User: What is the target, and where does the binder sit on it?

Target sequence: MGIVISLEPHRIQKEWKEEKRLLQDLDVREVKATAEKVFTPVFHRFEFPYSFLEEACMDLALEAFLSGGKFSRYVENRALPFTFQLQAGAAAGGIAEELYEFMQCWVEDDPGCYYKEMKEAVDSFIMYWWKRGLETGVRKQSTDFRKR

Starting binder sequence: PSRATLPRRVPQLRAILRRFERLYAILSSDSDDNAGLSEAAIARARRNVRELMDYLREAIARVQARMDAVRAQL

Computed backbone of the complex, before any changes:
């Protein structure tokens, strides 16, 4: 008899259904277009279509979108209560830091004068998609009112 | 990118690919309860993620080939 690790398949199935509900409303081409608009001016030394920066941006924008969407269940009066704001900031900030670290790897030879602009662009790009996820999640919850 | 950054690029790209593979699995999963799901929208999202995965697999192969070429010149 092998080792049996207890699994929670019903929890995983519920999480995956929630993520599917969010992802069906996400237009990946919009994510790509937004990344190009935000980062092309920042990376004048790096041609955006010839690097993997776009793929990293799309990856972490999707992660931000899902993260924000999962927080929608806690929204009250169109805002997150204070008890969840720290967790939300940590989640969005962690995703932004990962994208920033990726970009630092790719611009290692020119680290000095563009760090602030790059970090600001990363922070705003990730926060934008995180908020889009939050808004999408709130919208999907409100569709239950139309059944009445 | 410089020769010093090439070895770090492959693991970074593989991490991105693993996340897209997870999203593809989610979008391909069966649900007994389809309330609030559009089959057409899910299929579109799944195709979009698959295209990203295919591109990344090709990109990883290109980066690996470049690393192998650089090593052959040393």
């Amino acid at each position: 008899m092998g080792i049996v690790i207890s699994l929670e398949p019903h929890r995983i199935q519920k999480e995956w259904k929630e993520e599917k509900r969010l992802l069906q409303d996400l237009d990946v081409r919009e994510v790509k277009a937004t990344a190009e608009k935000v980062f092309t001016p920042v990376f004048h030394r790096f041609e955006f279509p010839y690097s993997f920066l776009e793929e990293a941006c799309m990856d972490l924008a999707l992660e931000a979108f899902l993260s924000g969407g999962k927080f929608s269940r806690y929204v009250e009066n169109r805002a997150l209560p204070f008890t969840f704001q720290l967790q939300a900031g940590a989640a969005a900030g962690g995703i932004a830091e990962e994208l920033y670290e990726f970009m630092q790897c790719w611009v290692e030879d020119d680290p000095g004068c563009y760090y602030k602009e790059m970090k600001e662009a990363v922070d705003s790009f990730i926060m934008y998609w995180w908020k889009r996820g939050l808004e999408t999640g709130v919208r999907k919850q409100s569709t239950d009112f139309r059944k009445r | 990118p410089s020769r010093a950054t090439l070895p770090r690029r492959v693991p970074q790209l593989r991490a991105i690919l693993r996340r897209f593979e997870r999203l593809y699995a989610i979008l391909s999963s069966d649900s007994d309860d389809n309330a609030g799901l559009s089959e057409a929208a899910i299929a579109r999202a799944r195709r979009n993620v698959r295209e990203l995965m295919d591109y990344l697999r090709e990109a990883i192969a290109r980066v690996q080939a470049r690393m192998d070429a650089v090593r052959a010149q040393l």

Expert: The target is a DUF2521 family protein from Bacillaceae, or possibly one domain of it. Its mostly helical site includes an acidic patch (Asp59, Glu63, Glu98), aromatic residues (Phe52, Phe102, Trp106) and a stretch from Glu15 to Val28. The 74-residue minibinder meets it with two helices and adjoining loops. All structures and effects on binding described here are computational predictions, not measurements.

User: In the binder, what happens with histidine in place of Arg19, valine in place of Leu23 and glutamine in place of Asp32?

Expert: This mutant scores far below the starting design, with no reliable placement on the target. In the first helix, Arg19 originally forms salt bridges with target Asp59 and Glu98, and Leu23 rests against target Leu62. Asp32, in a loop, only grazes the target. Short, mostly neutral histidine may be a poor partner for those acids, but any of the mutations could be responsible.

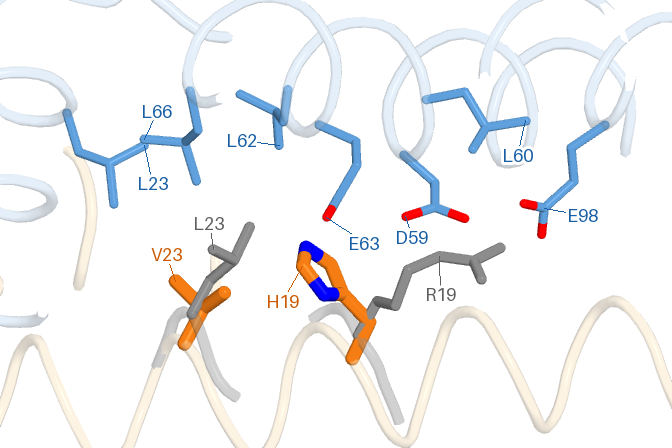
Histidine 19 and valine 23, overlaid on the earlier pose near target Asp59, Leu62 and Glu98, with old side chains gray, new ones orange and target residues blue. Here and below, any dashes link polar atoms that lie close in one sampled model; some don't hold up in repeat predictions, and the text doesn't count them.

User: And lysine in place of Arg19, by itself?

Expert: The predicted effect is strongly negative, and the binding arrangement becomes uncertain. Lysine keeps the charge, so this design may depend on arginine's broader hydrogen-bonding group to span target Asp59 and Glu98.

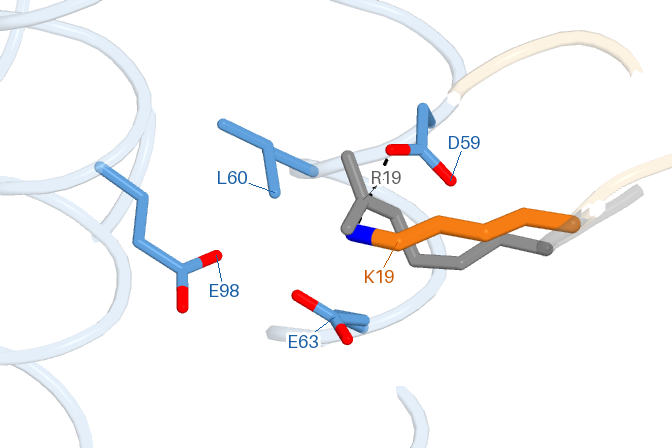
Lysine in place of Arg19, near target Asp59, Glu63 and Glu98.

User: What about tryptophan in place of Leu23, threonine in place of Ile26 and phenylalanine in place of Tyr55?

Expert: The mutant underperforms badly in silico, leaving no trustworthy model of the complex. Tryptophan might crowd target Leu62, while threonine offers less nonpolar surface where Ile26 meets target Trp16, Glu19 and Lys20. Phenylalanine removes the hydroxyl of Tyr55, which lies against target Glu55. These effects cannot be separated.

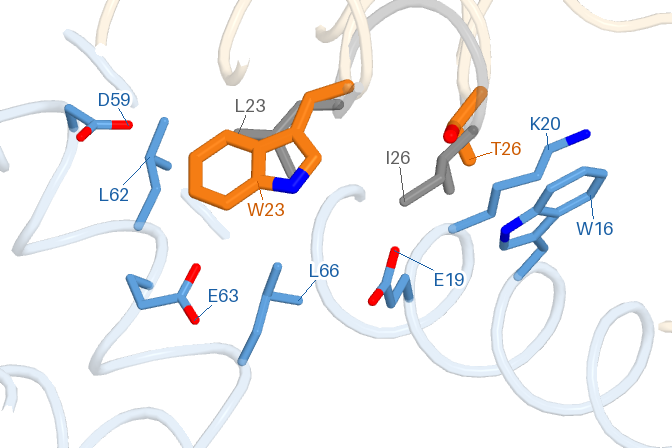
Tryptophan 23 and threonine 26, near target Trp16, Lys20 and Leu62.

User: How about valine in place of Thr5, serine in place of Arg8 and serine in place of Ala35?

Expert: Together they are predicted to destabilize the complex greatly, and its geometry is unresolved. Serine cannot reproduce Arg8's salt bridge with target Glu108, whereas loop residues Thr5 and Ala35 only brush the target. The lost charge is one possible cause.

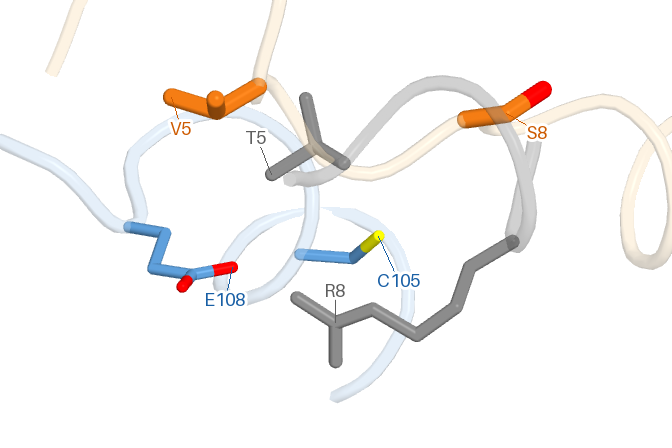
Valine 5 and serine 8, overlaid on the earlier pose near target Cys105 and Glu108.

User: What comes of leucine in place of Ile16, lysine in place of Ala35 and isoleucine in place of Leu37?

Expert: This mutant falls far below the start, without a dependable docking position. Ile16 originally nestles against target Ala56, Asp59 and Phe102, and Leu37 against target Lys20 and Arg21. Altered branching might disturb either fit, or the new lysine might repel target Lys17 and Arg21.

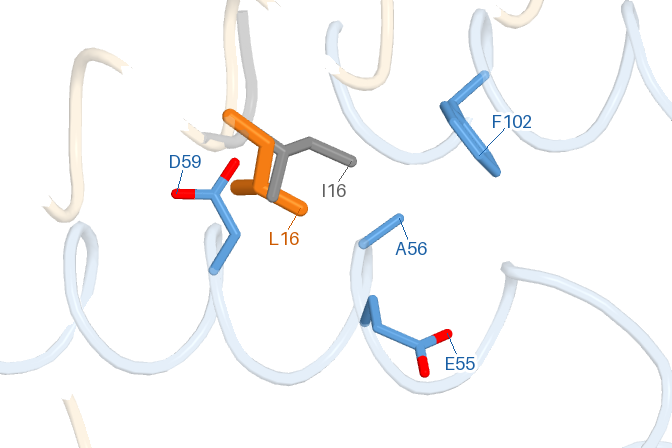
Leucine in place of Ile16, overlaid on the earlier pose near target Ala56, Asp59 and Phe102.

User: And valine in place of Ile16 alone?

Expert: The predicted effect is sharply negative, and the binder's position is again unclear. Valine is one carbon smaller, so the starting design may be sensitive to even a little less packing around target Ala56 and Phe102.

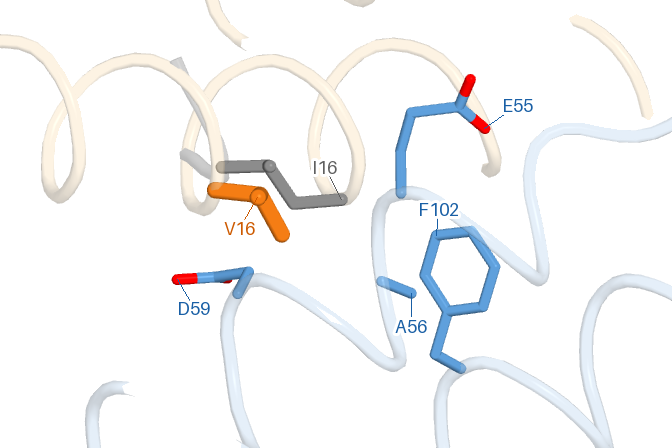
Valine in place of Ile16, overlaid on the earlier pose near target Ala56, Asp59 and Phe102.

User: What about lysine in place of Ala41, glutamine in place of Glu51 and isoleucine in place of Arg62?

Expert: This mutant outperforms the start in silico and becomes the running best, with all three mutations carried forward. All lie in the second helix. Lys41 keeps alanine's contact with target Gln24 and adds a salt bridge to target Asp25, while positions 51 and 62 have no consistent target contact before or after.

Elsewhere, the binder's Ser2 gains a backbone hydrogen bond to target Glu108, Thr5 settles against target Cys105, and Arg9 hydrogen-bonds to that cysteine's backbone. Arg8 loses its salt bridge. The new charge pair plausibly helps, but no mutant isolates it.

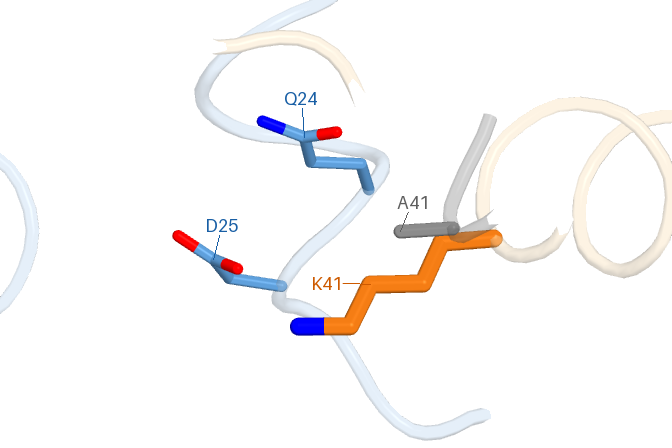
Lysine in place of Ala41, near target Gln24 and Asp25.

User: What does methionine in place of Arg22 do?

Expert: It is predicted to destabilize the complex severely relative to the running best. Arg22, in the first helix, forms salt bridges with target Glu15 and Glu19, despite the like charge of target Lys70 nearby. Neutral methionine holds no lasting contact and the binder shifts, suggesting that the charge pairing anchors it.

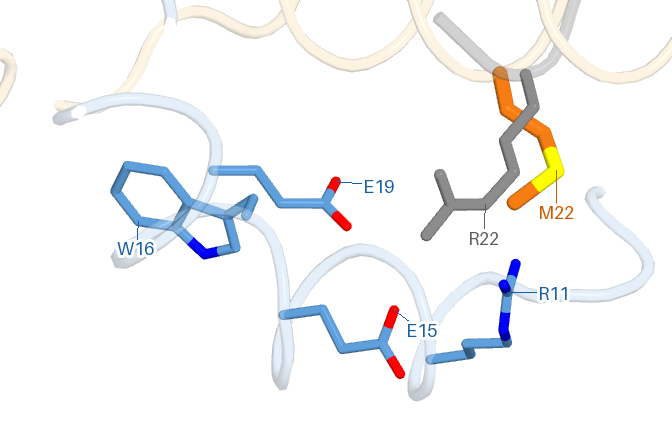
Methionine in place of Arg22, near target Glu15 and Glu19.

User: How does lysine in place of Arg19 fare in the running best?

Expert: It scores about level and is not kept. Lysine preserves the salt bridges to target Asp59 and Glu98 and turns arginine's packing contact with target Glu63 into a salt bridge. Arginine's shape therefore seems dispensable here, perhaps because this design is more firmly seated than the start.

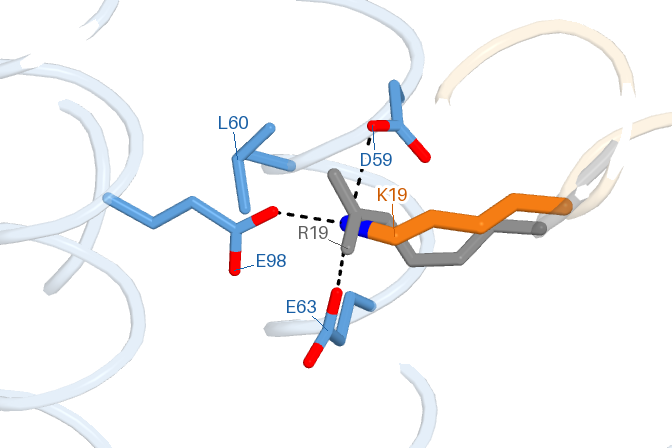
Lysine in place of Arg19, near target Asp59, Glu63 and Glu98.

User: And lysine in place of Leu23?

Expert: The predicted effect is positive, making this mutant the running best. Lysine keeps leucine's contact with target Leu62, adds one with the target's own Leu23, and forms a salt bridge with target Glu63. It probably suits this border between nonpolar and acidic surfaces because its carbon chain can pack while its charged tip reaches the acid.

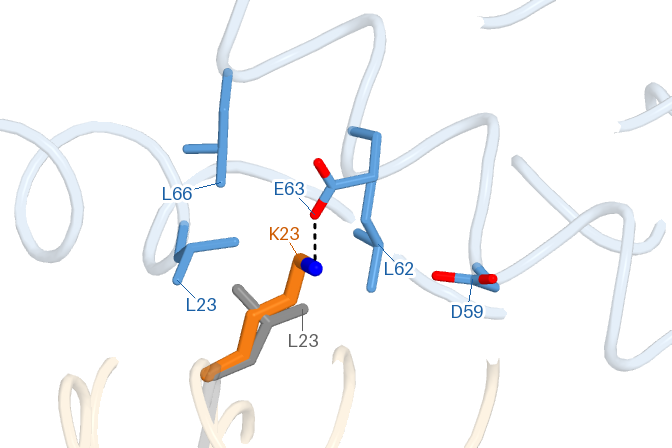
Lysine in place of the binder's Leu23, near target Leu23, Leu62 and Glu63.

User: What about valine in place of Ile16, glutamate in place of Ala35 and alanine in place of Leu56?

Expert: The predicted effect is roughly neutral, so none is kept. Valine retains target Asp59 but loses Ala56 and Phe102, alanine gives up Leu56's contact with target Glu55, and glutamate only skims nearby basic target residues. Meanwhile, the binder's Arg9 gains packing with target Cys105, and its Ile62 with target Phe52, which may compensate.

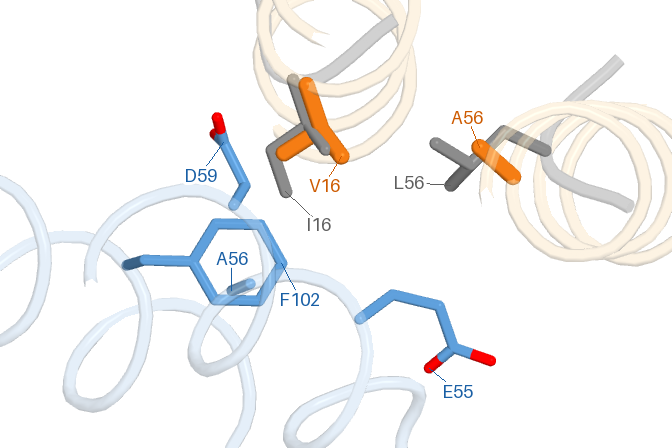
Valine 16 and alanine 56, near target Glu55, Ala56, Asp59 and Phe102.

User: How about histidine in place of Phe20, isoleucine in place of Ala25 and threonine in place of Asn48?

Expert: The mutant scores far below the running best. In the first helix, Phe20 covers target Met58, Asp59 and Leu62, but histidine keeps only Asp59. Positions 25 and 48 still meet target Trp16 and Val28, respectively, while the binder's Ser29 loses a hydrogen bond to target Lys20. Lost hydrophobic packing is a plausible cause, though it is not isolated.

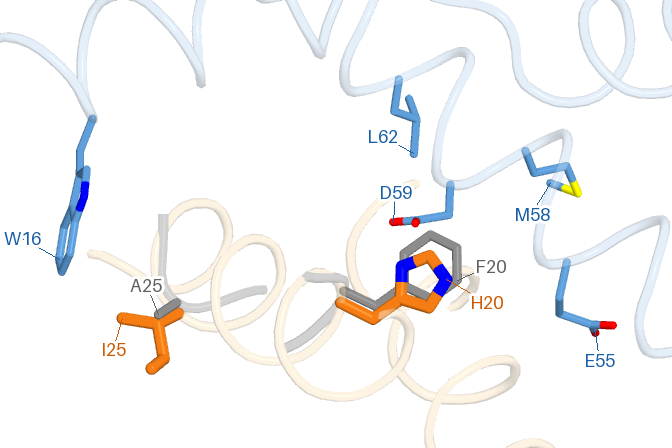
Histidine 20 and isoleucine 25, near target Trp16, Met58, Asp59 and Leu62.

User: What does valine in place of Ile16 do alone in the running best?

Expert: It leaves predicted stability about unchanged, and isoleucine stays. Valine touches target Asp59 and Phe102 but misses Ala56, and the binder's Ser29 loses a hydrogen bond to target Lys20. Unlike the start, this design may have enough support elsewhere to tolerate the smaller side chain.

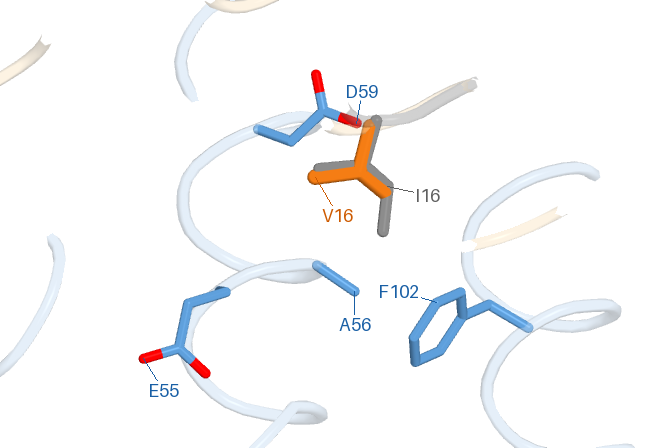
Valine in place of Ile16, near target Ala56, Asp59 and Phe102.

User: And glutamate in place of Asp32?

Expert: The mutant ties with the running best in silico and is set aside. Neither acid engages the target consistently from this loop, so the extra length probably has little to act on.

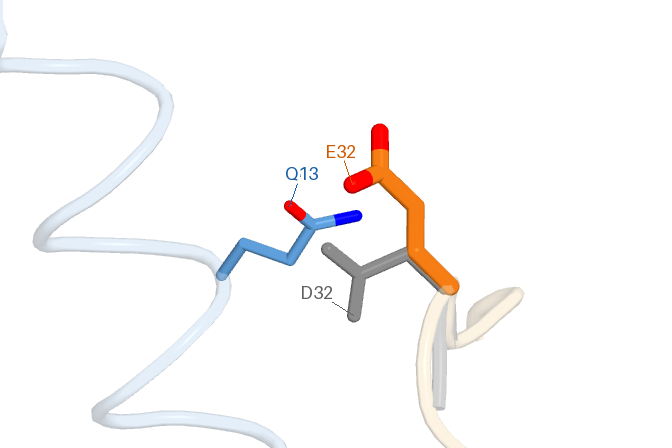
Glutamate in place of Asp32, with target Gln13.

User: What about methionine in place of Gln12, histidine in place of Phe20 and leucine in place of Ile26?

Expert: The predicted effect is heavily negative. Methionine still touches target Phe102 and Cys105 but lacks Gln12's hydrogen bond to target Trp106. Histidine again loses target Met58 and Leu62, and leucine keeps target Trp16 and Glu19 but loses Lys20. The binder's Leu13 also parts from target Phe52, and its Ala25 and Ser29 from target Trp16. Both mutants with histidine 20 fare poorly, which implicates it without clearing the other mutations.

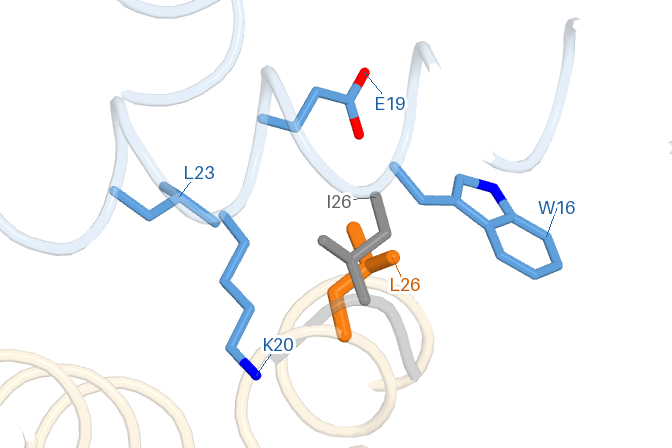
Leucine in place of Ile26, near target Trp16, Glu19 and Lys20.

User: And threonine in place of Ser31, serine in place of Asp32 and valine in place of Ile42?

Expert: This mutant scores on a par with the running best and is not adopted. The binder's Ser31 and Ser29 each lose a hydrogen bond to target Lys20, and position 32 stays disengaged. Valine keeps Ile42's contact with target Lys20 but loses Gln24. These particular contacts seem to contribute little.

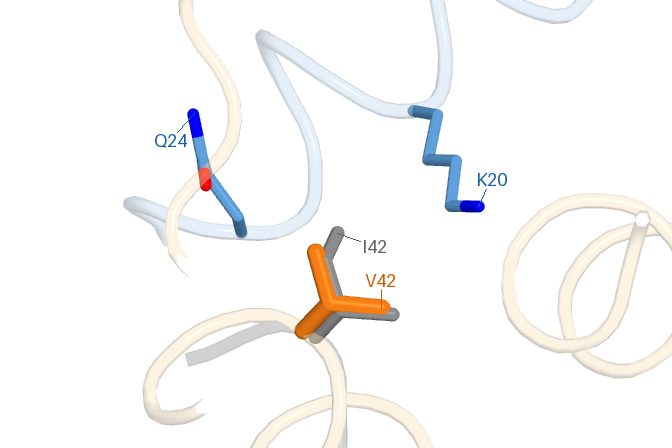
Valine in place of Ile42, near target Lys20 and Gln24.

User: Which design is best overall?

Expert: It is the one with lysine in place of both Leu23 and Ala41, glutamine in place of Glu51 and isoleucine in place of Arg62. It scores far above the start, with a confidently predicted interface.

Final binder sequence: PSRATLPRRVPQLRAILRRFERKYAILSSDSDDNAGLSEAKIARARRNVRQLMDYLREAIAIVQARMDAVRAQL

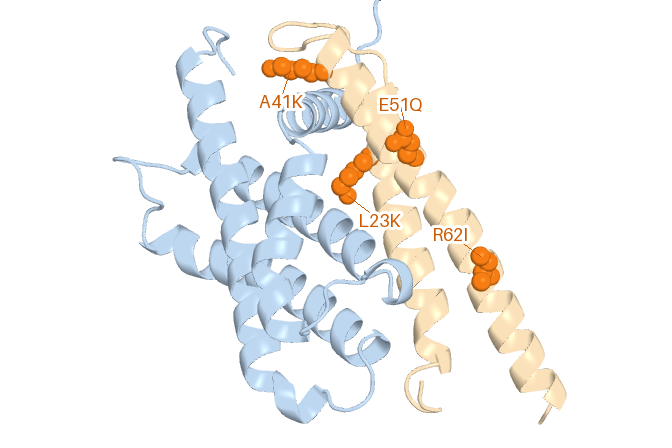
The final complex, with the target pale blue, the binder pale orange and side chains that differ from the start as orange spheres.

User: What does this target want from a binder?

Expert: The predictions favor a first helix that combines positive charge with nonpolar packing. The binder's Arg22 pairs with target Glu19, and Lys23 reaches target Glu63 while lying against Leu62. Position 19 faces target Asp59 and Glu98, where arginine is the safer choice and lysine is tolerated only in an improved design. In the second helix, Lys41 pairs with target Asp25, though its individual benefit is unproven.

For packing, they favor phenylalanine at binder position 20 against target Met58 and Leu62, and isoleucine at 16 against target Ala56 and Phe102, with valine there depending on context. Ile26 beside target Trp16 and Gln12 beside target Trp106 also look worth keeping, although both are changed only in combinations. Position 32 accepts some variation.

The predictions argue most clearly against removing the charge at 22 and, less directly, against histidine at 20 or replacements for Lys23 that cannot pair with target Glu63.